Our target is a cyclin-like domain-containing protein from Nosematidae.

Target sequence: MKIFKQVFHDITNINKKNIKLTIHKSAHRRKLLRWLYEVTRDFKYEQSTFGIAVYILDTYTQKYGFELNNYQLLGITSLFIAAKMEESKLKGINDYVQVTDCYVKEEEILLMERHIINIHSFDIVTPHFYLKSWHLEKMSKKLSLAEKRELLFSTFAYFLEMSTCKKSMYSIFLDGIKEAENILAGHQIPKDLQFYINNNRITRHIKSRLVINK

Starting minibinder: MSEEELREEIRNIREFYRDLREVYKKRYRRLIENYGKELIEQAYRNKLEYLDEDEREVIREAKRRVEQ

Here is the predicted structure of the unmutated complex.
């Protein structure tokens, strides 16, 4: 492990880190996260898998810098690793290649996986973002458990995108819960949140029902 | 805050950290299965120590609020 730490220290020196952090990455990050959200939904993966993937890629870019040309590779590999932690039924690596239109190759994912795991020294398990039953009990009784979980997935994904500085996953989930309560109370839905609602069939349906139940 | 409300808050805090320890246990077990165990077990033990200290601090802070 000492050898891996030395190698990754050279990659993450201050000059490389500063250059990559000053690239206008907020627009590129938004694009990547929205794409990863779509992939996560297509794979039928859980919100925690998406959250872990975003944690891995953000921690990487904050600490070690990143070339924009490899941002999609970083993103899809982060999802690949996250699924191994969270999912009971995994998609095969070829499915990950396919969602990149084969732009990213299998051996690139496997090499990036090894790279990410080594530079994090296995510190890739996120802080807490686990939803407790009492969080869900605070929400409207008119929604099923599944509907509540999907609504929170949309609001959680929204706050992950909106974070411009490192926030704890717990704080992001609390923001997501508050926003879900605002939506259920009939408050206006922010434009960028509408993306996550519209790309989640269940939460899109919930939004339609809220208009009718006024 | 009443003494009953503090007792309920402490129960909620302990349940939260208990569930969180189970989540980390599952995740590190999955990492060991996928990547081998030598260094991952140490990372897991370090996380558990961190969670123990964090739980104690959250409980201490809750008690301080009642005494003021």

Every structure here is computed, and every effect on binding comes from a calculation on the interface, with no experiment behind it.

## L39K

We begin in the loop between the binder's helices, where L39 rests against target F122, and make it a lysine. The variant comes out ahead in the prediction and becomes the parent, the design we build on. K39 hydrogen-bonds to the backbone of target I117, N118 and H120. These sit at the end of a helix, where exposed carbonyls would plausibly welcome a positive charge.

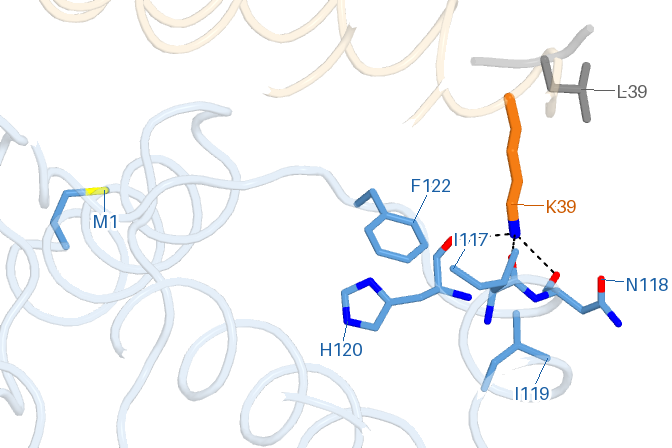
L39K near target I117, N118, H120 and F122, with the old side chain gray, the new one orange and target residues blue. Each close-up shows one of several predicted models, with close polar atoms joined by dashes; only those that persist from model to model count as bonds in the text.

## R30E + I40L

R30, in the binder's first helix, lies against target M85 and hydrogen-bonds to the backbone of target E87. I40, in the second helix, only grazes target F122. Changing both puts the variant far behind in the prediction, with no reliable placement on the target. A glutamate near target E86 and E87 could be repelled, though we cannot separate that from I40L.

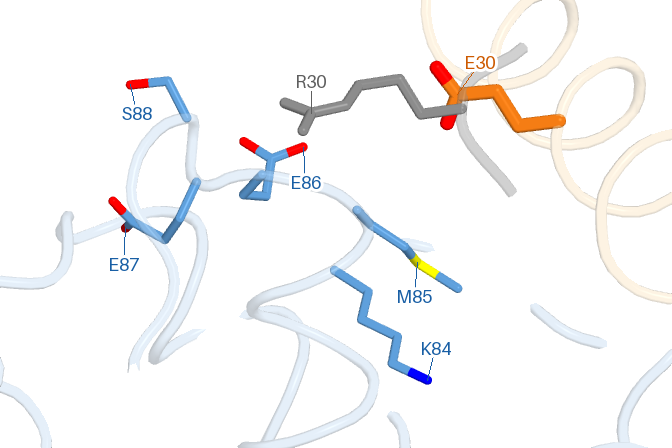
R30E beside target K84, M85, E86 and E87.

## Y17M + L31M + Y35L

Now look along the first helix. Y17 touches target Y170, L31 sits against target M85 and F122, and Y35 contacts target E113 and I117, hydrogen-bonding to the glutamate. The prediction leaves this variant far behind, without a trustworthy pose. The replacements are all hydrophobic, but they may be poor substitutes for the tyrosine rings and the hydroxyl of Y35.

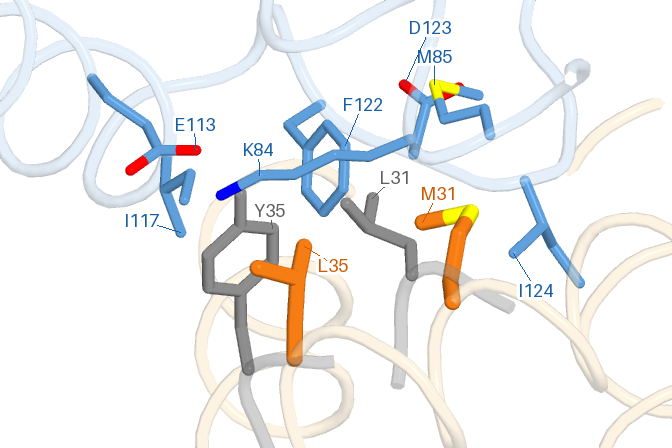
Y35L and L31M among target M85, E113, I117 and F122.

## Y17R + Y50N

Here we replace binder Y17, which leans on target Y170, and binder Y50, which just brushes target M169. This pair comes out far behind in the prediction, and the model cannot dock it with confidence. Since Y50 makes so little contact, losing the ring at 17 is the likelier cause, although neither change is tested alone.

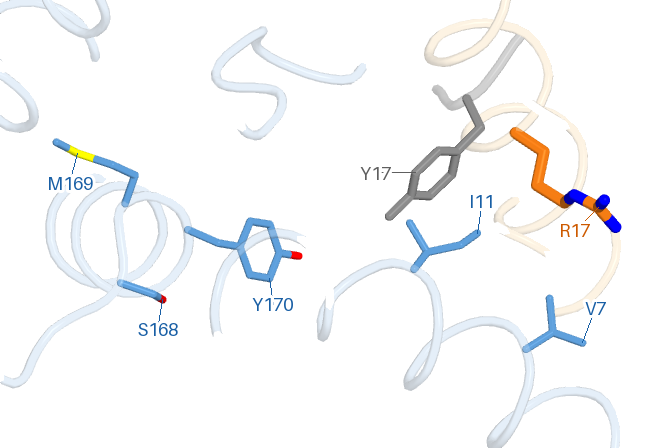
Y17R near target S168, M169 and Y170.

## E15R

What about reversing a charge on the first helix? E15 lies against target W134 and hydrogen-bonds to it. The arginine variant comes out level in the prediction, so the parent stays. R15 still touches the tryptophan without the hydrogen bond, which suggests that this bond matters little.

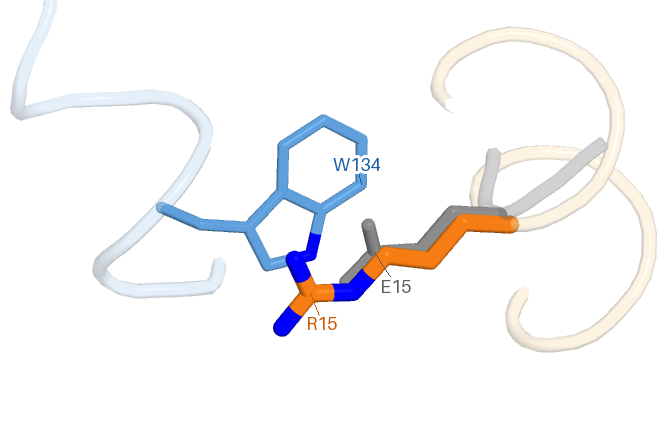
E15R next to target W134.

## I13L

I13, also in the first helix, contacts target Y170, and we exchange it for its isomer. In the prediction, the variant falls far behind. The binder shifts, L13 meets target I3 instead, and binder Y17 and E15 lose target Y170 and W134, respectively. Moving a branch one carbon outward may be enough to spoil the fit around Y170.

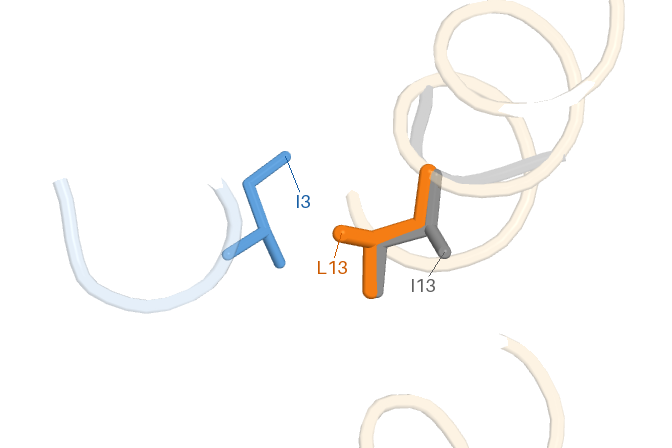
I13L with target I3, the old binder laid onto the new pose.

## N12E + R27K + K47I

Binder N12 touches target W134. R27 lies across target I52, M85 and I124 and forms a salt bridge with target E86. K47, in the second helix, makes a salt bridge with target D123 and a hydrogen bond to the backbone of target I124.

Together, the changes come out behind in the prediction. E12 has no lasting contact, and I47 only rests on D123. K27 keeps the salt bridge and hydrogen-bonds to target H128, but lets go of I52 and I124. Thinner contact across these sites may explain the setback.

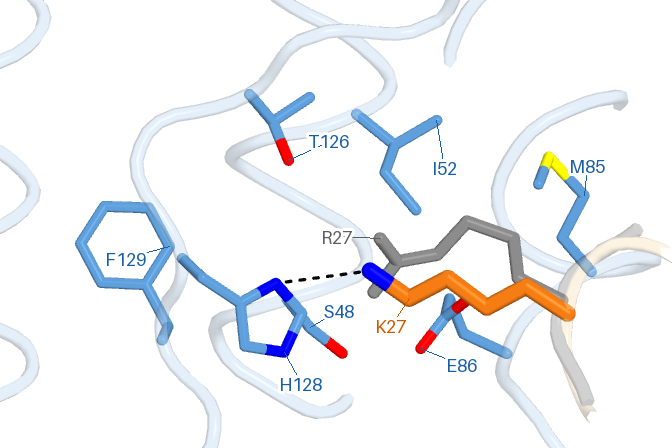
R27K among target I52, M85, E86 and H128.

## D19T + V23Y + R27P

In the first helix, D19 touches target Y130, V23 has no persistent partner, and R27 spans target I52, M85, E86 and I124. The prediction has this variant about even with the parent, which we keep.

P27 retains only M85, and T19 merely skims target K132. But Y23 reaches target S48, F129 and E86, hydrogen-bonding to the last, and binder K26 also engages E86. These neighbors may compensate for the lost arginine and for the strain proline usually puts on a helix.

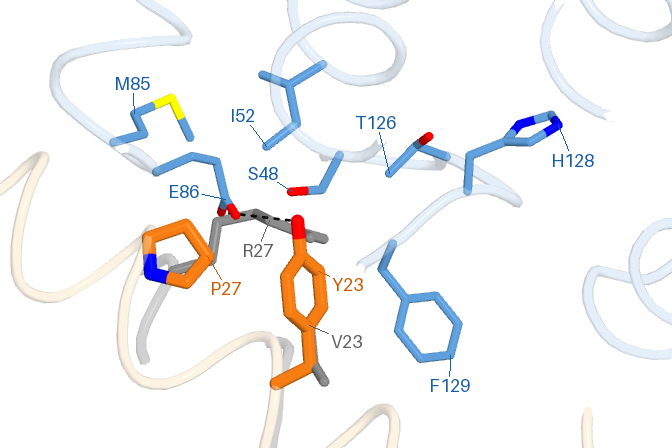
R27P and V23Y near target S48, M85, E86 and F129.

## Y17I + R30K + Y35R

We return to binder Y17 at target Y170, R30 at target M85 and E87, and Y35 at target E113 and I117. The variant lands far behind in the prediction, and its position on the target is uncertain. Lysine preserves the charge at 30, but that is not enough in this company. Removing both tyrosines again is a plausible cause.

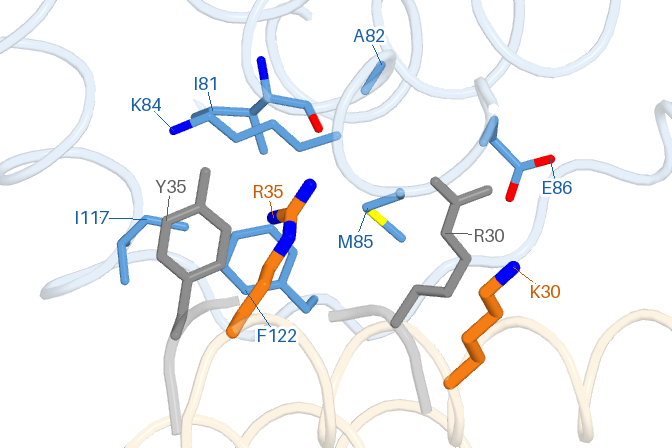
R30K and Y35R near target K84, M85, E86 and I117, the variant laid onto the earlier design's pose.

## E15D + Y35E

Binder E15 hydrogen-bonds to target W134, while Y35 hydrogen-bonds to target E113 and touches target I117. With aspartate and glutamate in their places, the variant comes out far behind in the prediction and finds no dependable pose. Position 15 tolerated arginine, so suspicion falls on Y35E, which removes the ring and would bring a negative charge toward E113.

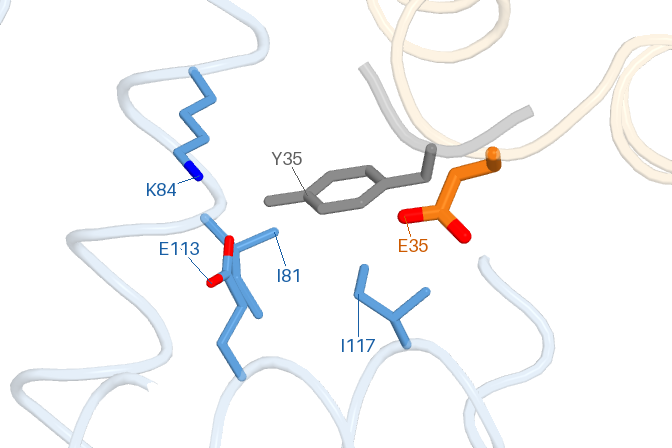
Y35E near target K84, E113 and I117, the variant laid onto the earlier design's pose.

## R30M

This time binder R30 changes alone. Recall that it lies along target M85 and hydrogen-bonds to the backbone of target E87. Methionine comes out behind in the prediction. It preserves the M85 contact but cannot donate that hydrogen bond, and farther away, binder D54 loses its bond to the backbone of target M169. Arginine's polar tip appears to add something beyond nonpolar contact.

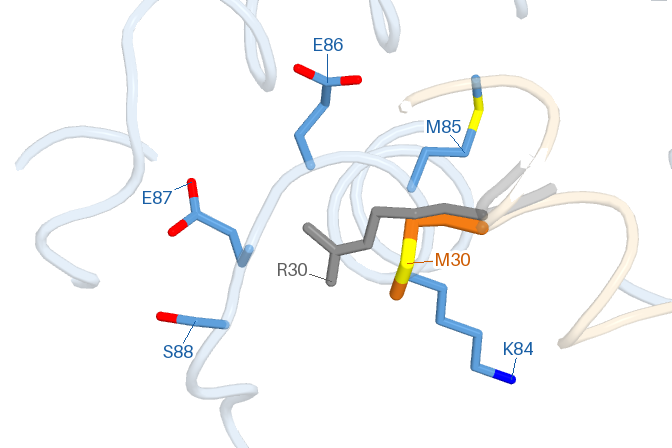
R30M beside target M85, E86 and E87.

## D19S + Y35Q + D54S

Binder D19 contacts target Y130, and Y35 meets target E113 and I117. D54, in the second helix, touches target S168 and hydrogen-bonds to the backbone of target M169. Far behind is where the prediction puts this variant, with no convincing arrangement of the complex. Glutamine can donate a hydrogen bond but lacks tyrosine's broad face, which may matter, although the serines could share the blame.

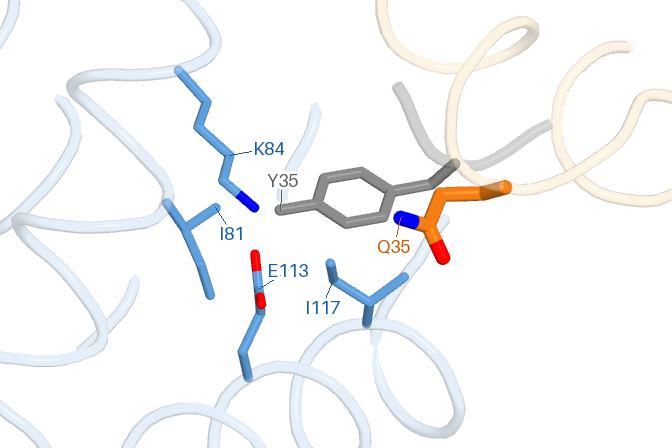
Y35Q near target I81, K84, E113 and I117.

## K39L + L51Q

K39 ties the binder's loop to the backbone of target I117, N118 and H120, and L51 in the second helix rests on target M169. The variant comes out behind in the prediction. The pose moves, L39 touches only I117, and Q51 is left faintly touching target K167. This fits the earlier advantage of lysine over leucine, though losing a hydrophobic partner for M169 may also cost something.

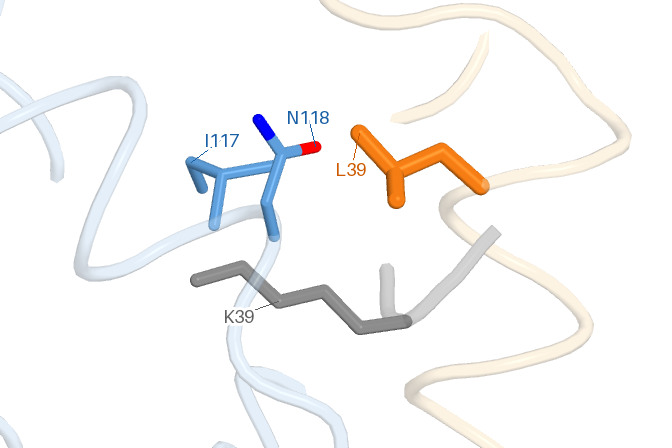
K39L near target I117 and N118, the old binder laid onto the new pose.

## I40F + K47M

Both changes are in the second helix. I40 hardly reaches target F122, while K47 lies along target D123 and I124, with a salt bridge to the first and a hydrogen bond to the backbone of the second. The prediction puts the variant ahead, and it becomes the parent.

F40 contacts target I117 and F122, and M47 stays against D123 and I124 without the polar bonds. Fuller hydrophobic contact may outweigh their loss, but we cannot say which change deserves the credit.

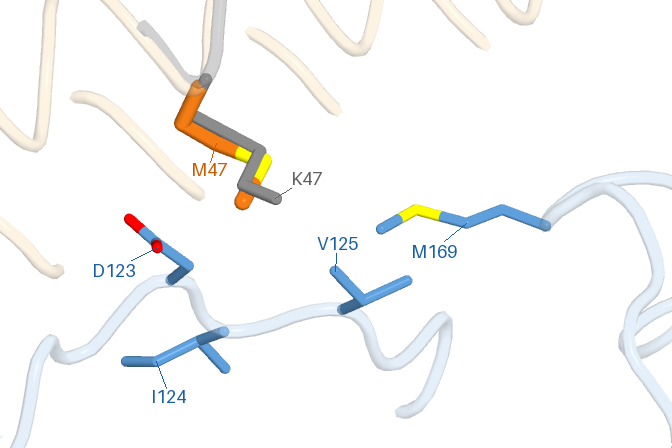
K47M alongside target D123, I124 and V125.

## Y50I + D54F

In this parent, binder Y50 touches target V125, and D54 sits by target S168, hydrogen-bonded to the backbone of target M169. The variant comes out roughly level in the prediction and is not carried forward.

Yet the pose shifts. I50 has no stable partner, F54 meets target N13, I14, K17 and V125, and binder F16 trades target M169 and Y170 for target F8, P127 and K132. New contacts seem to offset the lost ones, so this tells us little about what suits the parent's pose.

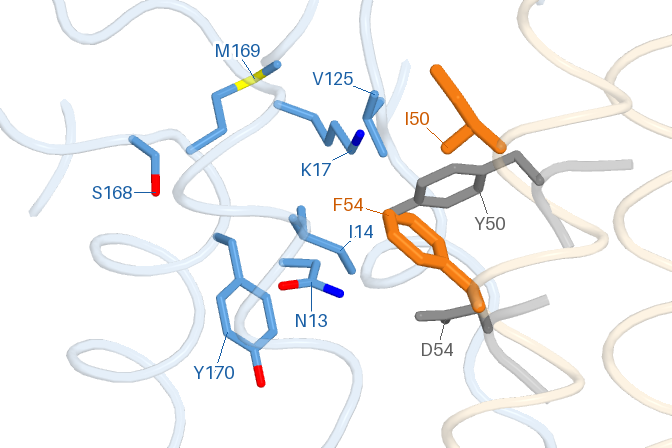
D54F and Y50I with target N13, I14, K17, V125 and M169.

## Y28D + L31M + K39Y

Binder Y28 hydrogen-bonds to the backbone of target F122, L31 sits against target M85 and F122, and K39 bonds to the target backbone around N118. This combination trails far behind in the prediction, with no credible docking. Aspartate lacks tyrosine's reach and donor group, and tyrosine lacks lysine's charge, so neighboring anchors may be giving way together.

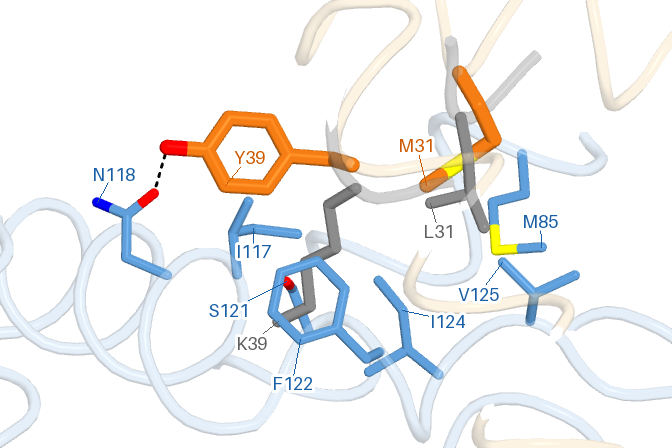
K39Y and L31M among target M85, I117, N118 and F122.

## R27W + F40M + D54E

Binder R27 touches target I52 and M85, forms a salt bridge with target E86 and hydrogen-bonds to the backbone of target H128. F40 contacts target I117 and F122, and D54 meets target S168 and the backbone of target M169. The variant comes out ahead in the prediction, and we keep all three changes.

W27 covers target I52, M85, I124 and T126 and hydrogen-bonds to E86, while binder K26 now supplies the salt bridge. M40 retains F122, and E54 keeps the backbone bond while lying closer against M169. Tryptophan seems well suited to a hydrophobic patch with an acidic edge, but its contribution is not isolated.

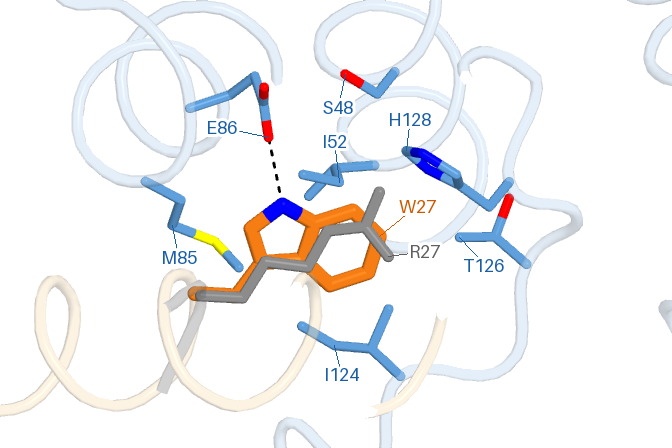
R27W among target I52, M85, E86, I124 and T126.

## What the target asks of a binder

That variant is the best overall. It carries R27W + L39K + I40M + K47M + D54E, has a confidently modeled interface, and comes out far ahead of the starting design in the prediction.

Final sequence: MSEEELREEIRNIREFYRDLREVYKKWYRRLIENYGKEKMEQAYRNMLEYLDEEEREVIREAKRRVEQ

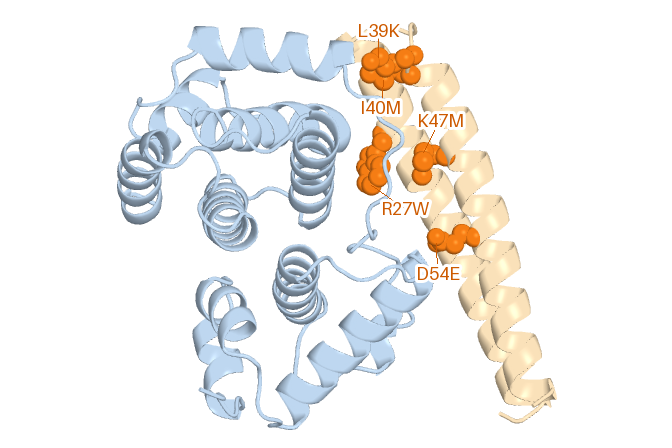
The whole final complex, with the target pale blue, the binder pale orange and side chains that differ from the start as orange spheres.

Around target M169 and Y170, the predictions favor a hydrophobic cluster of binder I13, F16, Y17 and L51, with E54 reaching the backbone. Shape appears to matter here, since even I13L is costly.

Near target M85 and E86, they favor a large side chain at binder position 27 that offers both nonpolar surface and a hydrogen bond donor, and arginine at 30. Along target E113 to V125, they favor tyrosine at binder 35, lysine at 39, and hydrophobic residues at 31, 40 and 47, with binder Y24 and Y28 bonding to the backbone. The clearest single-change evidence supports I13, R30 and K39. Binder position 15 is more forgiving, and the salt bridge to target D123 appears dispensable.

The predictions argue against removing the donors at binder 30 and 39, and probably against placing acids beside the target's glutamates. Be wary, too, of replacing binder Y17 or Y35. Every variant that does so loses its modeled grip on the target, though always with other changes alongside.